The surface we are looking at belongs to a plasmid stabilization system protein from Methanobrevibacter curvatus. The binder, a nanobody, covers a stretch of strand, the loops nearby and adjoining helices, where hydrophobic side chains lie beside charged ones. Everything we say about structure and binding comes from computational prediction, and none of it is measured.

Here is the target: MLINLKNTSYKLIFSNKSDKYLKNLKKDNKEDFNNLISKTILITKNPYDSKSLKCKFKGLKRVEYRGYRIVFYIKNKTNPPEIQILDIGLRKIVYK

And here is the starting nanobody: EVQLQASGGGLVQAGGSLRLSCAASRSIKGYRGMGWYRQAPGKQRELVASILRLGLPIYPDSVKGRFAISRDNAENTVYLQMNSLKPEDTAVYYCNTVDMNGSDFWGQGTQVTVSS

Backbone model:
Amino acid sequence: MLINLKNTSYKLIFSNKSDKYLKNLKKDNKEDFNNLISKTILITKNPYDSKSLKCKFKGLKRVEYRGYRIVFYIKNKTNPPEIQILDIGLRKIVYK
Amino acid sequence: EVQLQASGGGLVQAGGSLRLSCAASRSIKGYRGMGWYRQAPGKQRELVASILRLGLPIYPDSVKGRFAISRDNAENTVYLQMNSLKPEDTAVYYCNTVDMNGSDFWGQGTQVTVSS
């Protein structure tokens, strides 16, 4: 785990794309919404346990969960450091 | 530069309720999110609740069903209603916002103490 200068956990930030996806998912499938939210929060506790994407997507990480894929970036140069959730969707659609 | 002022902390017995307020010094319309974090002595600061730009509330499992975040854009204020409080909720609570550029701003903390 990287040292946090202010001894805080990673800050969780959602892109506009992921925000919109989650808002629609809450209406369409509340159970999956709740599970994905819990998963994004767990990512902030152990972000380096996630698999890296292929080298052409350098710096991006992914987690697969219940048929969904979460793509995120770890931004360590901020204080506190950040987990930026870039994309969420069904695994076959989010294939970057 | 936005400044955040947190208030509403205090001492309460287990099972009780508190309502925290976080007032912003200027409009936060369009900011990526606002939220509450907490830090107990010797522990890392952790997310308690966040409300995203489009109004979506986010909670960790530890407070889900007991805490509710809400936003009043007319007053540039975010509230955290905390019900069914437990001793493990004892911490300094900090409010936070993230502007459109990804810069974050923190308020001063407010102490919440839950006695058994």

Residues are numbered sequentially along each chain, with no antibody numbering scheme. Each step edits the running best, initially this nanobody. Edited residues are always the binder's, and the residues they touch are the target's.

## Step 1: Leu54 and Asp104

We begin with p.Leu54Val and p.Asp104His. Leu54, in CDR2, rests against Asp19 and Lys20, and its backbone hydrogen-bonds to Lys23. Asp104, in CDR3, lies against Lys11, near the like-charged Glu82. The double edit compromises predicted affinity. No reliable pose emerges to tell us why, and we keep the starting design.

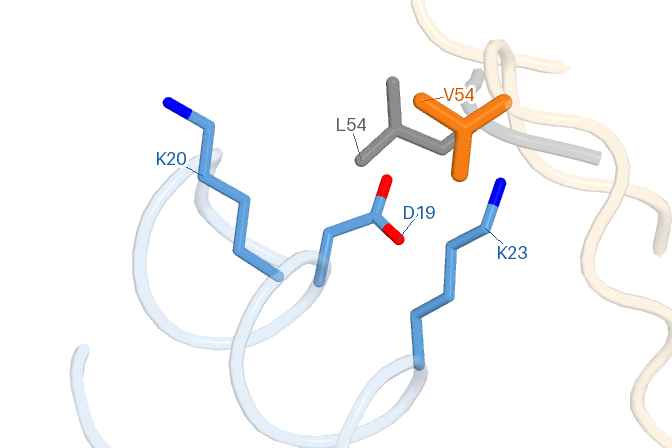
Here p.Leu54Val is overlaid on the earlier pose, with the old side chain gray, the new one orange, and target residues Asp19, Lys20 and Lys23 blue. Only one of the repeated predictions is pictured each time, with dashes for its possible hydrogen bonds; a bond that most other predictions lack is treated as absent in the text.

## Step 2: Arg53 and Leu54

Next come p.Arg53Thr and p.Leu54Tyr. Arg53 hydrogen-bonds to Asn16, close to where Leu54 meets the target helix. This variant, set against the target, gives a loss in predicted affinity. Its placement is uncertain, and either the shorter threonine or the bulkier tyrosine could be responsible.

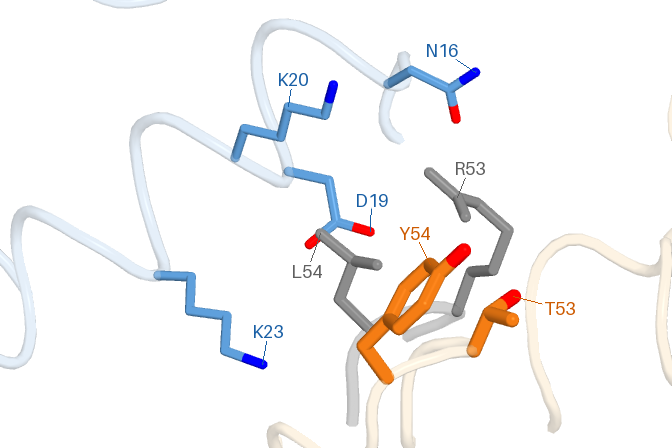
The edits p.Arg53Thr and p.Leu54Tyr are overlaid on the earlier pose, beside Asn16, Asp19, Lys20 and Lys23.

## Step 3: Leu52 and Arg53

Now p.Arg53Thr comes with p.Leu52Phe, which enlarges a CDR2 leucine nestled against Phe14 and Asp19. With these edits, the modelled complex seems more loosely bound. Without a dependable structure, we cannot separate adding the ring from removing the arginine.

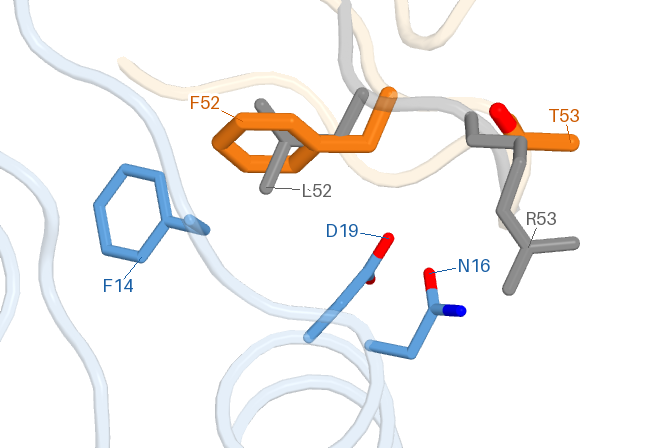
The edits p.Leu52Phe and p.Arg53Thr are overlaid on the earlier pose, beside Phe14, Asn16 and Asp19.

## Step 4: Leu56 and Ile58

The edits p.Leu56Val and p.Ile58Val trim hydrophobic side chains in CDR2. Leu56 touches Leu22, Lys23 and Phe33, while Ile58 touches Phe14 and Ile37. What the pair produces is weaker predicted binding. The new contacts are unclear, though trimming both may remove more packing than this design can spare.

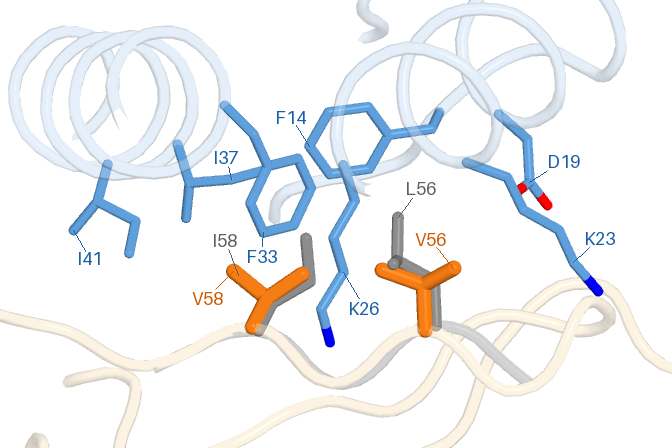
The edits p.Leu56Val and p.Ile58Val are overlaid on the earlier pose, near Phe14, Lys23, Phe33 and Ile37.

## Step 5: Leu52 and Leu54

With p.Leu52Tyr and p.Leu54His, polar rings replace the leucines that touch the target's Asp19. In comparison to the running best, this binder shows a loss of computed affinity. The rings may fit poorly there, but we have no trustworthy pose to check.

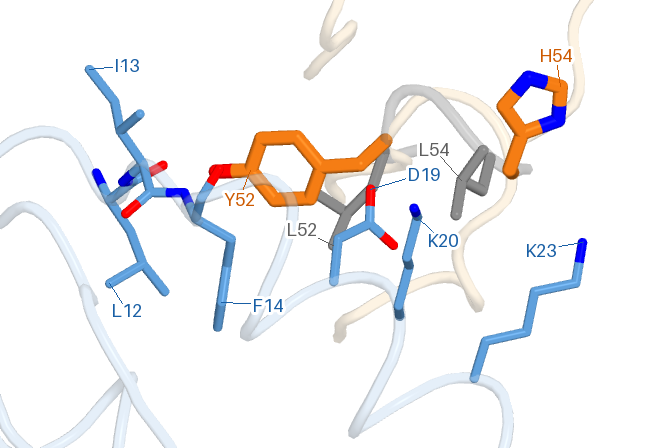
The edits p.Leu52Tyr and p.Leu54His are overlaid on the earlier pose, near Phe14, Asp19, Lys20 and Lys23.

## Step 6: Leu52 and Val98

Here p.Leu52Tyr, beside the target's Phe14, joins p.Val98Glu, which replaces a CDR3 valine lying against Lys11 and Ile13. What happens to predicted binding is that it goes down. Glutamate can pair with lysine, but it makes a poor neighbour for isoleucine. With the geometry unresolved, either edit could be the cause.

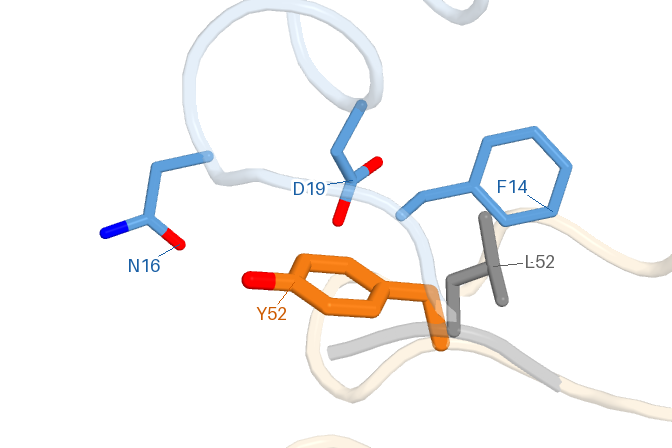
The edit p.Leu52Tyr is overlaid on the earlier pose, beside Phe14, Asn16 and Asp19.

## Step 7: Arg53

On its own, p.Arg53Leu replaces the arginine that bonds to Asn16. The edit compromises predicted affinity and leaves the pose in doubt. Leucine offers neither charge nor side-chain hydrogen bonds, so it may suit this polar patch less well.

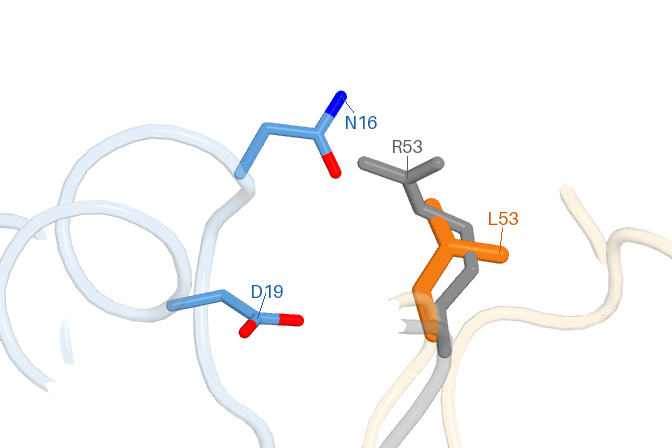
The edit p.Arg53Leu appears with Asn16 and Asp19.

## Step 8: Leu52 and Asp104

Consider p.Leu52His with p.Asp104Asn. One makes the contact with Phe14 more polar, and the other removes a negative charge near Lys11 and Glu82. For this variant, the prediction is a loss in affinity. The binder finds no convincing position, so contacts cannot explain the result.

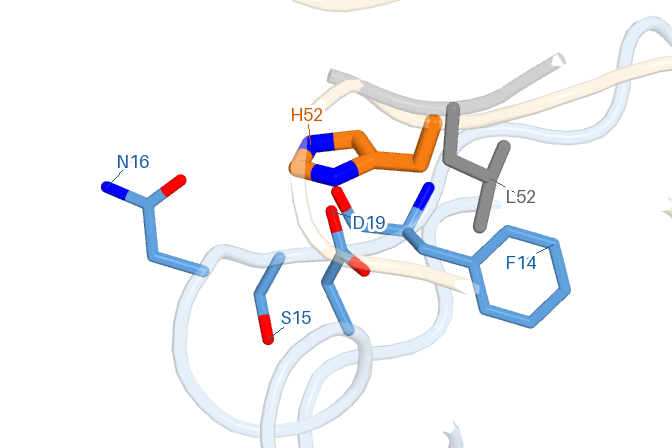
The edit p.Leu52His is overlaid on the earlier pose, beside Phe14, Ser15, Asn16 and Asp19.

## Step 9: Pro57

The edit p.Pro57Glu changes a CDR2 proline that only grazes Lys26 and Phe33. With it, the modelled complex seems more loosely bound, and its arrangement is uncertain. Proline restrains the backbone, which may matter in this particular version of the loop.

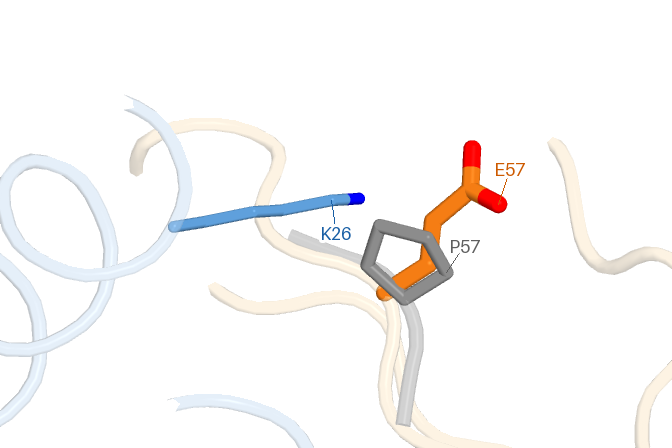
The edit p.Pro57Glu appears with Lys26.

## Step 10: Leu56 and Asp104

Now take p.Leu56Gln and p.Asp104Phe, at the leucine facing Leu22, Lys23 and Phe33 and the aspartate beside Lys11. What they produce is weaker predicted binding. We lack a firm pose, but a polar amide on a hydrophobic patch and an oily ring among charges are both plausible mismatches.

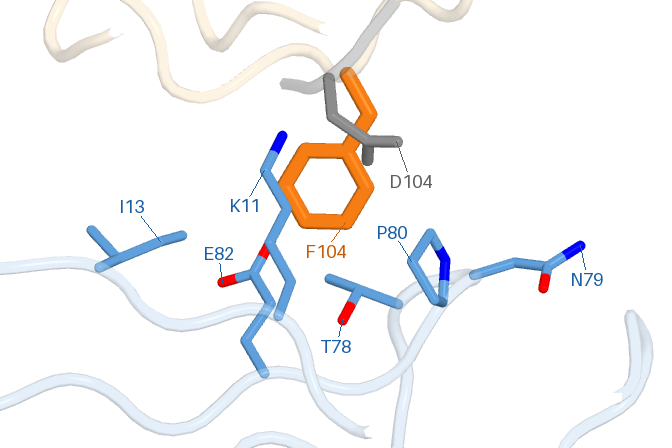
The edit p.Asp104Phe is overlaid on the earlier pose, near Lys11, Ile13, Pro80 and Glu82.

## Step 11: Gly30 and Gly33

Still working from the starting design, we have p.Gly30Thr and p.Gly33Gln in CDR1. Neither glycine keeps any consistent contact with the target. In comparison to the running best, this binder shows a gain in predicted affinity, and both edits are carried forward.

Gln33 now hydrogen-bonds to the backbone of the target's Leu12 and Phe14. An amide both donates and accepts hydrogen bonds, which suits an exposed strand edge. Thr30 finds no lasting partner, so glutamine is the likelier contributor, although neither edit is tested alone. Elsewhere, the binder's Asp104 gains a salt bridge with Lys11, and its Arg53 loses the bond to Asn16, so that bond appears dispensable.

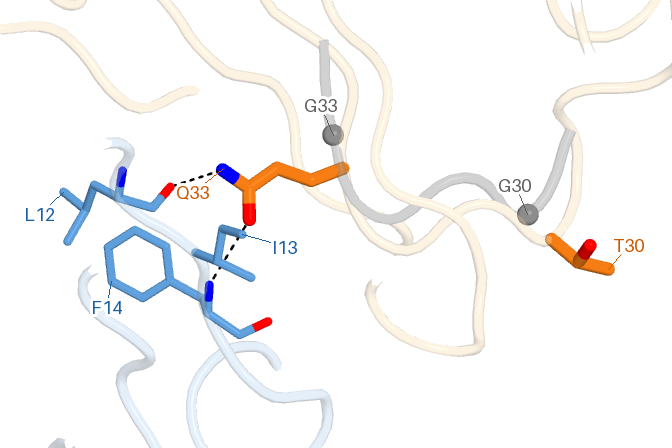
The edits p.Gly30Thr and p.Gly33Gln appear with Leu12, Ile13 and Phe14.

## Step 12: Arg53 and Leu54

Next are p.Arg53His and p.Leu54Arg. Both old residues now hydrogen-bond through their backbones to Asp19, and Leu54 also contacts Lys20 and Lys23. What happens to predicted binding is that it drops sharply. No clear pose remains, though an arginine beside those lysines might be repelled.

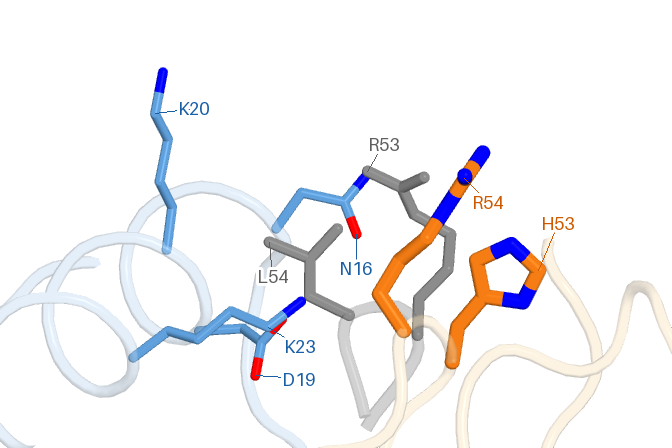
The edits p.Arg53His and p.Leu54Arg appear with Asn16, Asp19, Lys20 and Lys23.

## Step 13: Leu54

The edit p.Leu54Ser shrinks that same leucine, which lies across Asp19, Lys20 and Lys23. It greatly boosts predicted affinity and joins the running best.

Ser54 keeps the backbone bonds to Asp19 and Lys23, still touches Lys23, and adds a side-chain hydrogen bond to Asp19. A small hydroxyl probably suits this charged helix face better than a hydrophobic branch does. Farther off, the binder's Gln44 comes to rest against Thr8.

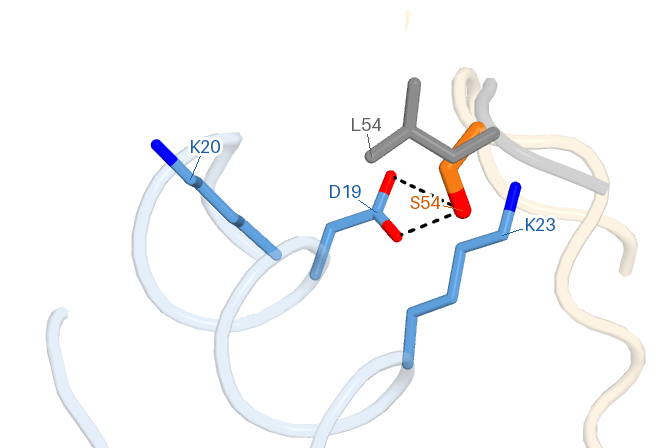
The edit p.Leu54Ser appears with Asp19, Lys20 and Lys23.

## Step 14: Tyr59

With p.Tyr59Asn, we change a CDR2 tyrosine that just brushes Ile37 and Ile41. For this variant, the computed result is a loss in affinity. Asn59 brushes the same residues, but the binder's framework Leu47 loses its contact with Ile41. The tyrosine may therefore help by supporting its neighbours.

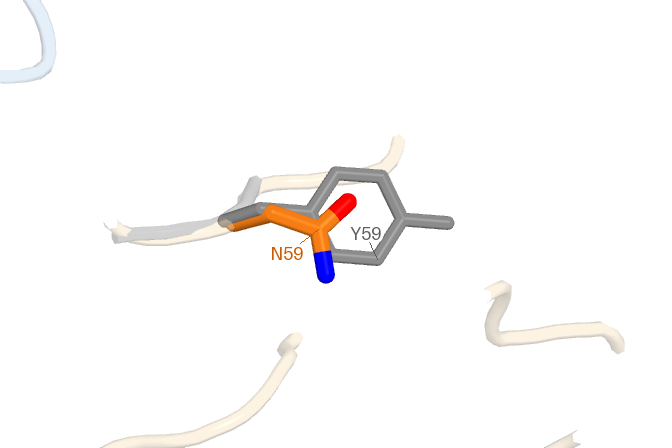
The edit p.Tyr59Asn appears with no target residue close enough to draw.

## Step 15: Arg53 and Ile58

The edit p.Arg53Glu reverses a charge beside Asp19, while p.Ile58Gly removes the side chain touching Phe14 and Ile37. With both, the modelled complex seems far more loosely bound. Its structure is unreliable, but charge repulsion and lost hydrophobic packing could each contribute.

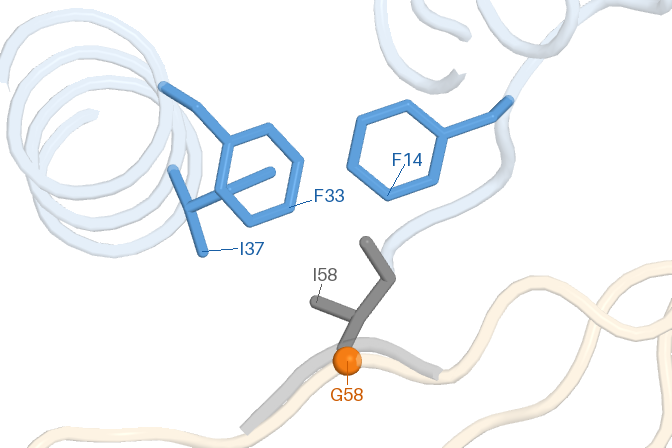
The edit p.Ile58Gly is overlaid on the earlier pose, beside Phe14, Phe33 and Ile37.

## Step 16: Leu56 and Pro57

Now p.Leu56Val and p.Pro57Glu come together. Leu56 sits against Leu22, Lys23 and Phe33, and Pro57 skims Lys26 and Phe33. What the pair produces is tighter predicted binding, and we keep both.

Val56 retains the leucine's partners, and Glu57 only skims Phe33. The binder's Gln44 leaves Thr8, and its Ser54 loses the backbone bond to Lys23, so the contacts do not explain the gain. Each edit appears in an earlier losing variant, which suggests that their effects depend on the surrounding sequence.

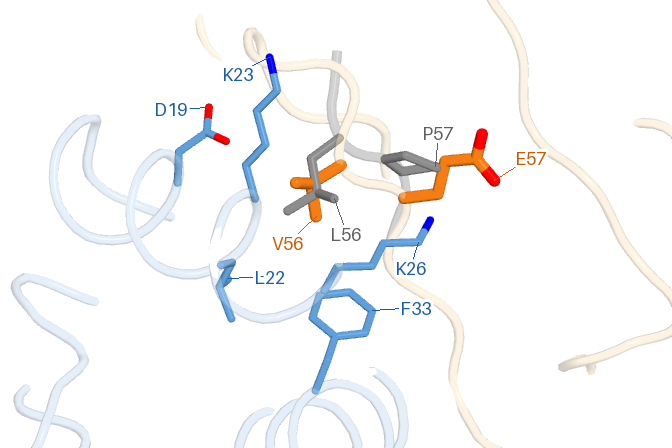
The edits p.Leu56Val and p.Pro57Glu appear with Leu22, Lys23, Lys26 and Phe33.

## Step 17: Ser54 and Ile58

Here p.Ser54Lys replaces the serine bonded to Asp19, and p.Ile58Gly removes the isoleucine now touching Phe14, Ile37 and Ile41. In comparison to the running best, this binder shows a large loss of predicted affinity. There is no credible pose, and losing either the hydroxyl or the hydrophobic side chain might be costly.

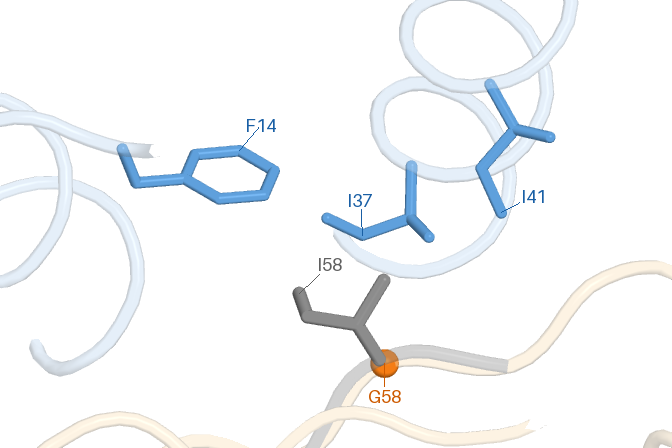
The edit p.Ile58Gly is overlaid on the earlier pose, beside Phe14, Ile37 and Ile41.

## Step 18: Arg32 and Ile58

Next come p.Arg32Met and p.Ile58Met. Arg32, in CDR1, makes glancing contact with Ile13, Phe14, Asn16 and Gln84, while Ile58 covers its hydrophobic patch. What happens to predicted binding is that it falls steeply.

Met58 keeps the isoleucine's partners, but Met32 has no stable contact. The binder's Gln33 loses its packing against Ile13 and its Val56 leaves Leu22, although its Arg53 gains a bond to the Phe14 backbone. The interface may be shifting, in response to either edit.

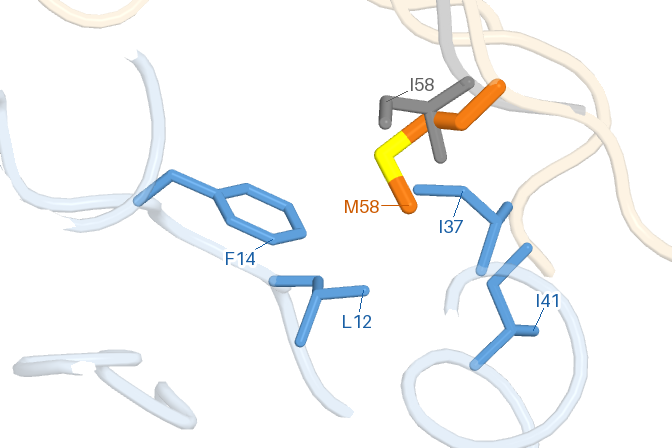
The edit p.Ile58Met appears with Leu12, Phe14, Ile37 and Ile41.

## Step 19: Ile58

The edit p.Ile58Val takes one carbon from the side chain facing Phe14, Ile37 and Ile41. It leaves predicted affinity about the same, and the running best keeps isoleucine. Valine reaches the same partners, so a slightly smaller branched side chain seems sufficient in this background.

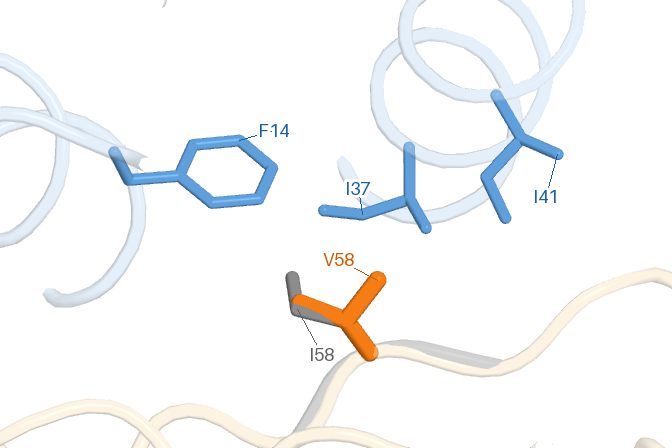
The edit p.Ile58Val appears with Phe14, Ile37 and Ile41.

## What the predictions favor

The overall best comes from step 16. It carries p.Gly30Thr, p.Gly33Gln, p.Leu54Ser, p.Leu56Val and p.Pro57Glu, and it is predicted to bind far better than the start, with a confidently modelled interface.

Here is its sequence: EVQLQASGGGLVQAGGSLRLSCAASRSIKTYRQMGWYRQAPGKQRELVASILRSGVEIYPDSVKGRFAISRDNAENTVYLQMNSLKPEDTAVYYCNTVDMNGSDFWGQGTQVTVSS

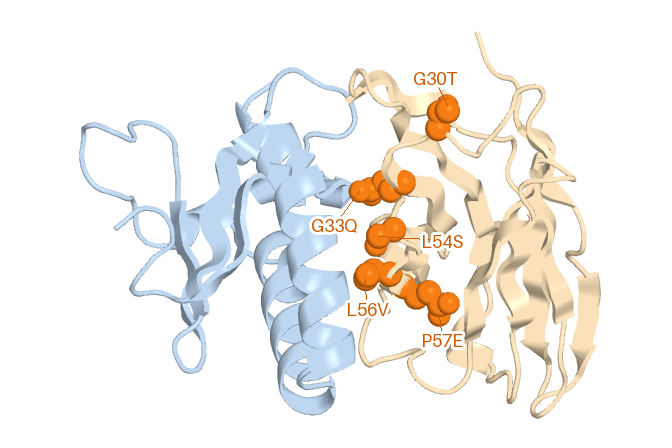
The whole final complex shows the target in pale blue and the binder in pale orange, with side chains that differ from the start as orange spheres.

So what does this target want? Along its strand, the predictions favor a hydrogen-bonding partner for the backbone of Leu12 and Phe14, supplied here by the binder's Gln33. At its Asp19, they favor a small hydroxyl at binder position 54, the clearest gain from a single edit. Its hydrophobic surface is served by aliphatic side chains: the binder's Leu52 against Phe14, Val56 against Leu22 and Phe33, and isoleucine or valine at 58 against Phe14, Ile37 and Ile41.

Around that core, the predictions favor keeping the binder's Arg53 and Tyr59. The best design also retains Asp104 for the salt bridge to Lys11, and it uses its framework, with Leu47 and Pro60 against the target's Ile41, and Tyr37 and Trp106 against Lys11.

The things to avoid appear to be rings at binder position 52, bulky or positive side chains at 54, and glycine at 58. Those warnings come from paired edits, so they remain tentative, and an edit that fares badly in one design may deserve another try once the sequence around it changes.